Client: The target is a GAF domain-containing protein from the Terrabacteria group, possibly just one domain of it: MYEDFPRGATRAAHYSRFLELIRAYMDRDLPAIANLANFAALVAECFDDINWAGFYLFDGVKLTLGPFQGKPACTTITLDRGVCGRAATLQETVVVPDVRRFPGHIACDEASRSEIVVPLVVKGTLFGVLDVDSASLARFGEAERETLEAAAQVFIDIDPSL

The starting design is a 66-residue minibinder: GPVTPEQIAEVKELFDYYKEKYKEARANGDEAKAKDHEDMMLAILTDEDFSPYLGDQKAEFEALVQ

Where do they meet?

Consultant: Two binder helices and a loop cover the target's strand from Val94 to Val96, the following loop with Pro97, Asp98, Arg101 and Phe102, and another loop from Leu137 to Gly141. Charged target residues, including Arg86, Glu92 and Glu144, also line the site. Every structure and binding outcome we discuss is a computational prediction, not a measurement.

Client: What happens with E10D, L14S and K21Q in the binder?

Consultant: All are in helix 1. Glu10 sits near the target's like-charged Glu144, Leu14 rests against Val95 and Pro97, and Lys21 forms a salt bridge with Glu92. The variant ranks far worse than the start and cannot be placed reliably on the target. With no trustworthy contacts to read, the blame cannot be divided among the substitutions.

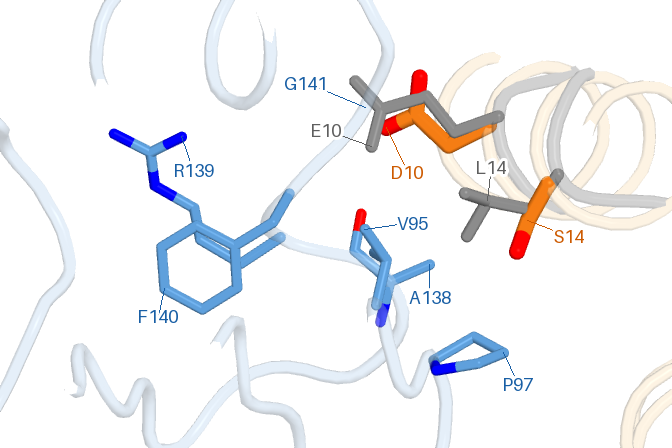
E10D and L14S overlaid on the starting pose near target Val95, Pro97 and Ala138 to Gly141, with old side chains gray, new ones orange and target residues blue. Throughout, dashed lines are the polar contacts of just the one model drawn; the text counts only contacts that most of the models share.

Client: What about Y18I?

Consultant: Tyr18, in helix 1, hydrogen bonds to the backbone of target Val95. Isoleucine is predicted to destabilize the complex severely, and no dependable binding arrangement emerges. Being shorter and lacking a hydroxyl, it cannot reproduce that bond, which suggests that tyrosine anchors the helix to the strand.

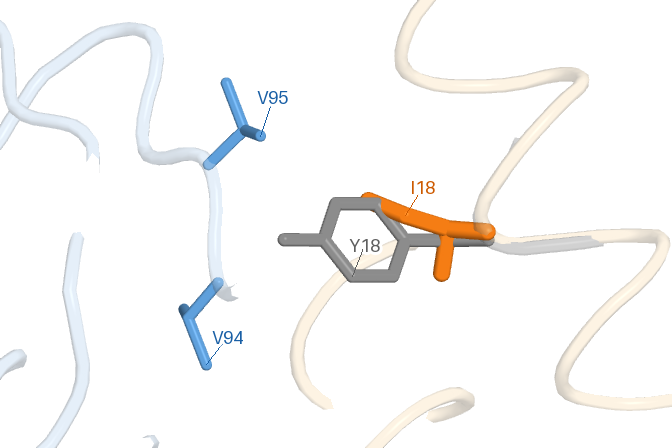
Y18I superimposed on the starting pose, beside target Val94 and Val95.

Client: How does D49P fare?

Consultant: Asp49, in the binder's loop, touches target Leu137 and lies near the negative Asp98. The ranking is essentially unchanged. Proline keeps the Leu137 contact and removes the charge, so that repulsion probably costs little.

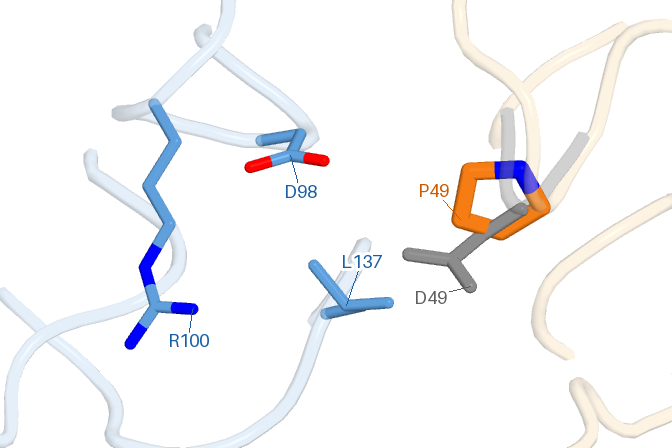
D49P with target Asp98, Arg100 and Leu137.

Client: And L14F with T46D?

Consultant: Leu14 lies against target Val95 and Pro97, while Thr46, in helix 2, hydrogen bonds to Arg101. This variant is expected to be a much weaker binder, so the start remains the current lead. Phe14 keeps Val95 but trades Pro97 for Phe140 and Gly141, and Asp46 bonds to Arg101 through its backbone. The ring may be too bulky here, though either substitution could be responsible.

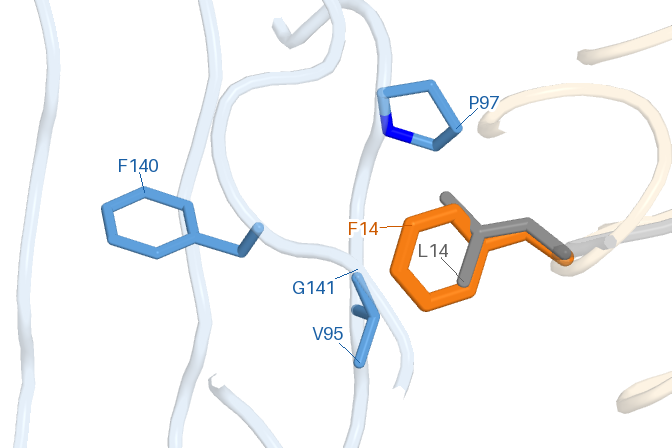
L14F among target Val95, Pro97, Phe140 and Gly141.

Client: What does A43M do?

Consultant: Ala43, in helix 2, only grazes target Arg101. Methionine is predicted to stabilize the complex, and this variant becomes the current lead. The longer side chain reaches Val96, Pro97, Arg101 and Phe102, probably filling space that alanine leaves empty and burying nonpolar surface.

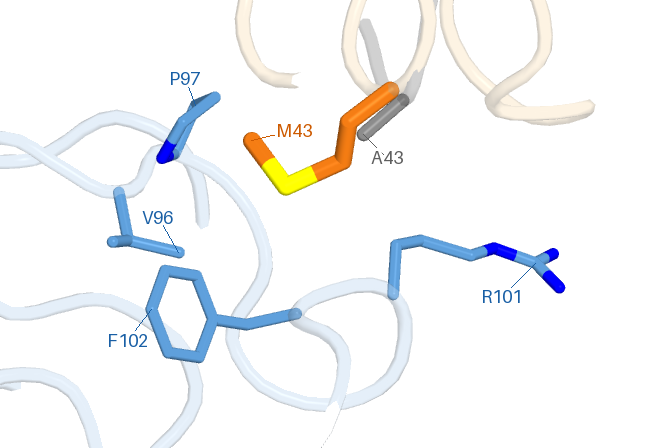
A43M facing target Val96, Pro97, Arg101 and Phe102.

Client: What about M43W at the same position?

Consultant: Met43 touches target Val96, Pro97, Arg101 and Phe102. Tryptophan ranks about level with it, so methionine stays. Trp43 keeps those partners, adds Asp98 and hydrogen bonds to the Arg101 backbone. Elsewhere, binder Glu13 gains a salt bridge with Arg145, while binder Asp47 loses its packing against Arg101. Once this patch is covered, extra bulk seems to add little.

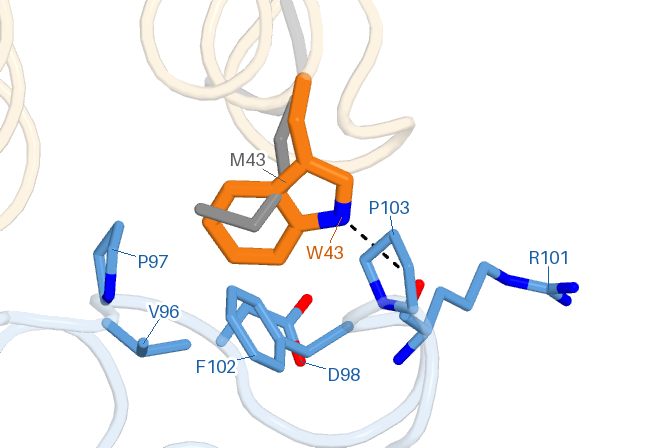
M43W with target Val96 to Asp98 and Arg101 to Pro103.

Client: How does Q7L compare?

Consultant: Gln7, in helix 1, hydrogen bonds to the backbone of target Leu137 and touches Ala138. Predicted stability hardly moves, and glutamine is retained. Leucine lies against both residues, and binder Phe50 gains contact with Pro97 and Asp98. The added packing may offset the lost bond, or the bond may matter little.

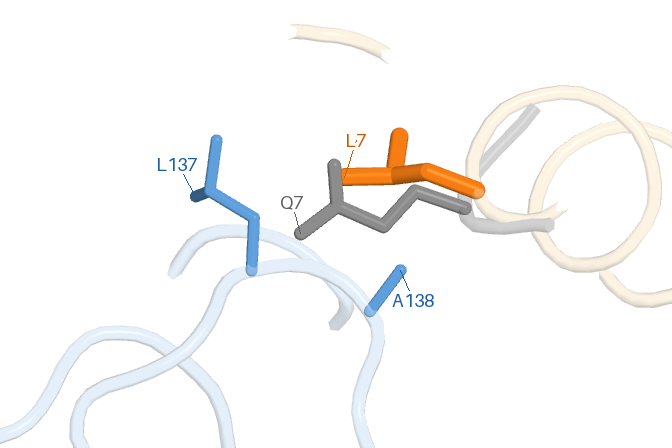
Q7L beside target Leu137 and Ala138.

Client: What comes of K33E, H37Y and D49E together?

Consultant: In helix 2, Lys33 lies against target Leu90 and Glu92, bonding to the former's backbone and forming a salt bridge with the latter. His37 also hydrogen bonds to Glu92, and the loop's Asp49 touches Leu137. The variant ranks far below the current lead. Glu33 keeps only the Leu90 packing, Tyr37 skims Leu90 and Glu92, and Glu49 still meets Leu137. Binder Tyr17 also loses its bond to Thr93. A plausible cause is that Glu92 loses its partners and gets an acid in place of a base, though no substitution is isolated.

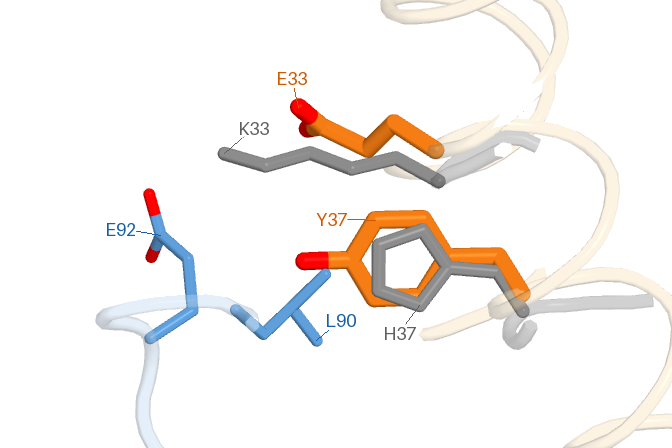
K33E and H37Y opposite target Leu90 and Glu92.

Client: And Y17F, D36A and D39E?

Consultant: Tyr17, in helix 1, bonds to the backbone of target Thr93 and rests on Arg145. In helix 2, Asp36 touches Leu90, and Asp39 has no consistent partner. The variant is expected to be a stronger binder, and all three substitutions join Met43 in the current lead. Phe17 keeps Arg145, Ala36 keeps Leu90, and the longer Glu39 forms a salt bridge with Arg86. The hydroxyl at 17 appears dispensable, but the gain cannot be assigned to the new bridge or any single change.

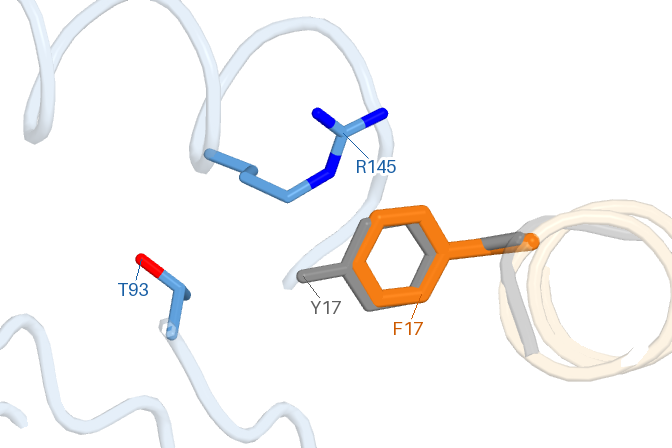
Y17F near target Thr93 and Arg145.

Client: What about E6D with D49S?

Consultant: Glu6, in helix 1, has no persistent target contact, and Asp49 sits by target Leu137 and Asp98. The pair ranks much like the current lead and is not kept. Asp6 also lacks a partner, and Ser49 only brushes those two residues, suggesting that neither position contributes much.

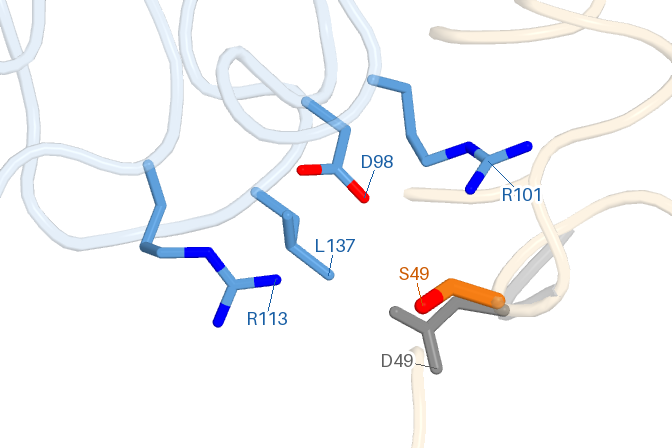
D49S with target Asp98, Arg101, Arg113 and Leu137.

Client: How do Y18R, E39K and E48D fare?

Consultant: Tyr18 bonds to the backbone of target Val95, while Glu39 and the binder loop's Glu48 form salt bridges with Arg86 and Arg101, respectively. The combination is predicted to destabilize the complex greatly. No reliable placement emerges, so the new contacts are unknown. Losing Tyr18 is the leading suspect given Y18I, but the other changes could contribute.

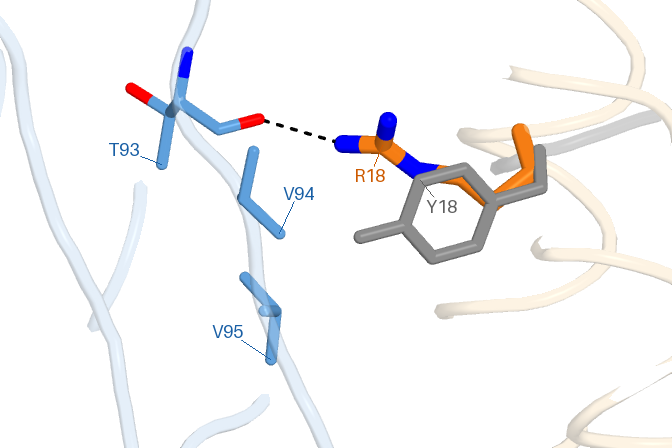
Y18R overlaid on the current lead's pose, beside target Thr93, Val94 and Val95.

Client: What does F50W do?

Consultant: Phe50, in the binder's loop, leans on target Leu137. Expected binding is about the same, so phenylalanine stays. Tryptophan extends to Pro97 and Asp98 as well, but binder Val11 loses Pro97, so the packing may simply be redistributed.

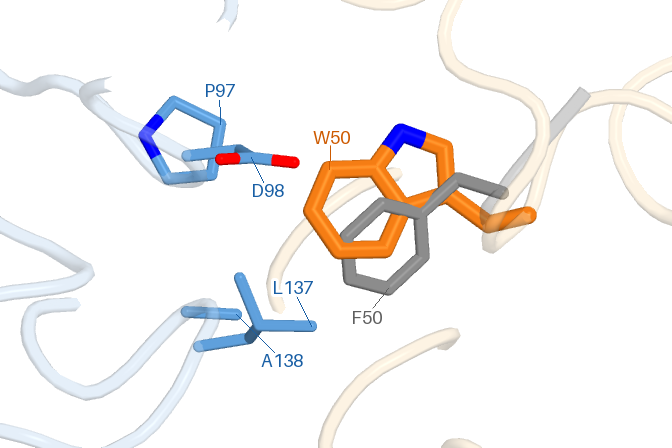
F50W among target Pro97, Asp98, Leu137 and Ala138.

Client: And E10Y, F17D and F50L?

Consultant: Glu10 is near target Glu144, Phe17 rests on Arg145, and Phe50 touches Leu137. This variant ranks worse. Tyr10 spreads over Ala138 to Gly141 and hydrogen bonds to Glu144, but Asp17 makes no lasting contact, and Leu50 shifts to Pro97. Losing the ring at 17 may outweigh whatever tyrosine offers, although the three effects cannot be separated.

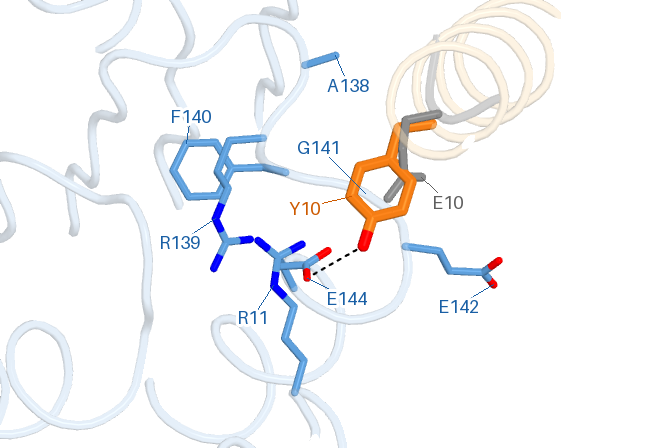
E10Y with target Arg11, Ala138 to Glu142, and Glu144.

Client: What happens with E10N and L14A?

Consultant: Glu10 faces the like charge of target Glu144, and Leu14 contacts Val95 and Pro97. Together the substitutions are predicted to stabilize the complex, and both enter the current lead. Asn10 hydrogen bonds to the backbones of Ala138 and Arg139 and lies against Ala138, Phe140 and Gly141. Ala14 scarcely reaches leucine's former partners, yet binder Phe17, Tyr18 and Lys21 gain packing against Thr93, Val95 and Glu92, respectively. Met43 gives up Val96 and Pro97. A neutral amide and a smaller neighbor may let helix 1 settle closer, but the credit belongs to the pair.

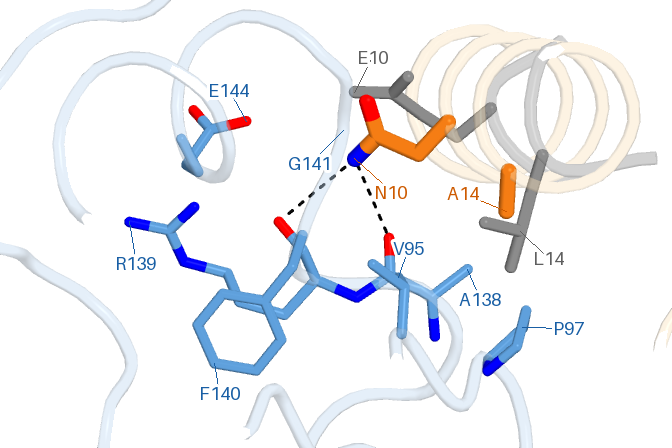
E10N and L14A with target Val95, Pro97, Ala138 to Gly141, and Glu144.

Client: How about E6D with D49E?

Consultant: Glu6 now forms a salt bridge with the target's Arg11, and Asp49 remains by Leu137 and Asp98. The ranking holds steady, leaving the current lead in place. The shorter Asp6 loses the bridge, while Glu49 keeps Leu137. That bridge seems to be worth little, as is common where water competes for charged groups.

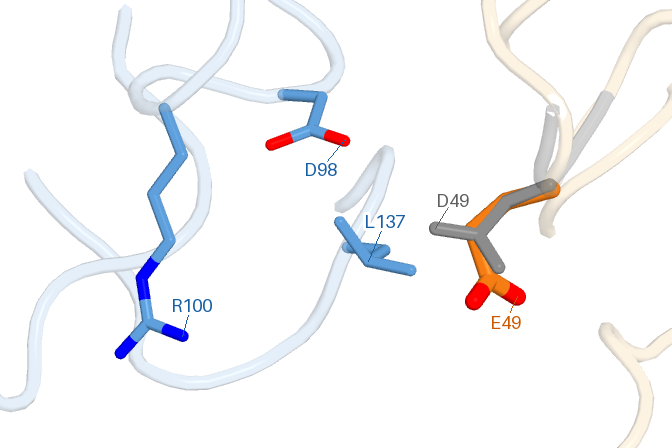
D49E near target Asp98, Arg100 and Leu137.

Client: What does F50W do in this background?

Consultant: Phe50 now touches target Pro97, Leu137 and Ala138. Again there is no clear change in predicted stability, and tryptophan is not adopted. It adds Asp98, but binder Asp47 and Asp49 lose their packing against Asp98 and Leu137, respectively. This looks like another even trade.

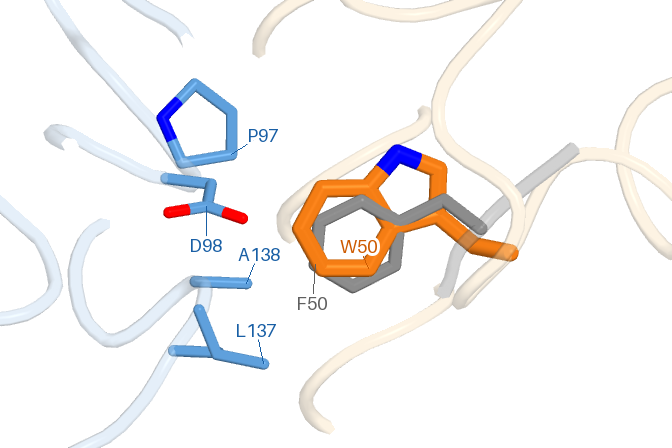
F50W in this background, with target Pro97, Asp98, Leu137 and Ala138.

Client: And V11A with E39K?

Consultant: Binder Val11, in helix 1, lightly contacts target Pro97 and Ala138, and Glu39 pairs with Arg86. The variant ranks alongside the current lead without replacing it. Ala11 just brushes Ala138, Lys39 has no regular partner, and some packing elsewhere is lost. The contacts do not explain this tolerance, but it suggests that the Arg86 bridge is dispensable.

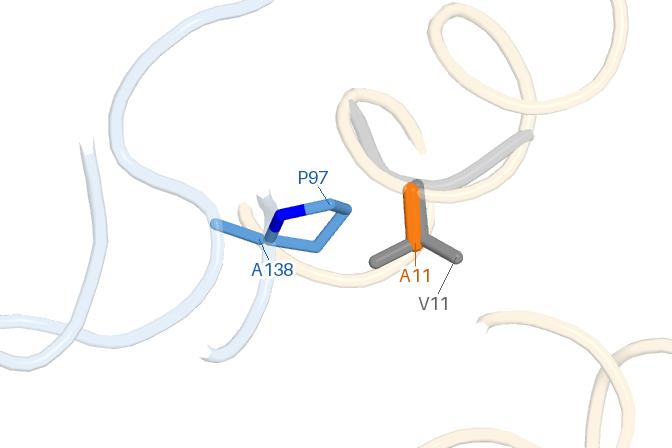
V11A beside target Pro97 and Ala138.

Client: What about E6K with Q7M?

Consultant: Glu6 pairs with target Arg11, while Gln7 bonds to the Leu137 backbone and touches Ala138. The variant is expected to bind about as well, and neither substitution is carried forward. Lys6 puts a positive charge near Arg11, and Met7 keeps only Ala138. Polar contacts at this end of the helix appear to matter little.

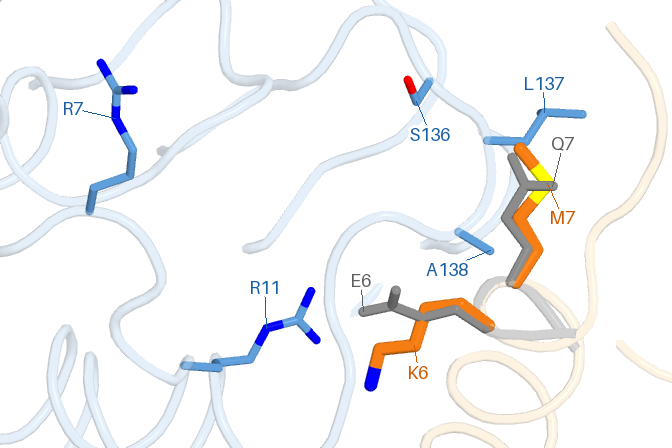
Q7M and E6K with target Arg7, Arg11 and Ser136 to Ala138.

Client: Which design ranks best overall?

Consultant: The one carrying E10N, L14A, Y17F, D36A, D39E and A43M. It ranks far better than the start, and its interface is predicted with confidence. Its sequence is: GPVTPEQIANVKEAFDFYKEKYKEARANGDEAKAKAHEEMMLMILTDEDFSPYLGDQKAEFEALVQ

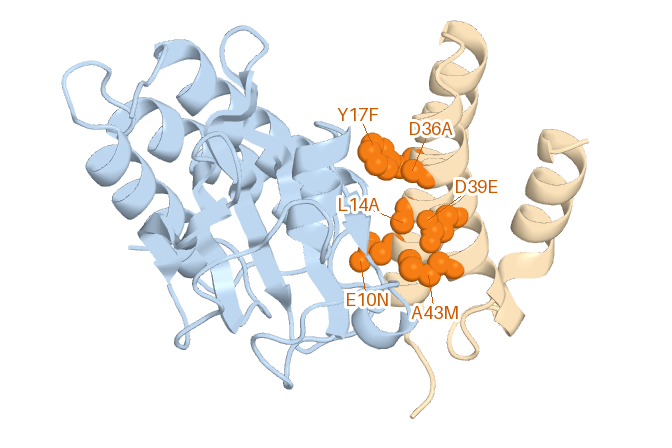
The whole final complex, with the target pale blue, the binder pale orange and side chains that differ from the start as orange spheres.

Client: So what does this target want from a binder?

Consultant: The predictions favor tyrosine at binder position 18, bonded to the target's Val95 backbone, and a large, mostly nonpolar side chain at 43 against Arg101 and Phe102. Methionine suffices there, and tryptophan does about as well. These preferences are the clearest because single substitutions support them.

Combined substitutions point, less certainly, to asparagine at 10 for the backbone of target Ala138 and Arg139, together with a small alanine at 14. They also favor an aromatic ring at 17 against Arg145, and keeping Lys33 and His37 as partners for target Glu92.

The predictions argue against replacing Tyr18. Acids at 17 or 33, phenylalanine at 14 with aspartate at 46, and the combination of E10D, L14S and K21Q all appear in worse-ranking variants, though individual blame is uncertain. Binder positions 6, 7, 11, 39, 49 and 50 each tolerate some change, and extra bulk or a salt bridge there brings no clear predicted gain. The modelled interface seems to depend more on a close fit and hydrogen bonds to the target's exposed backbone.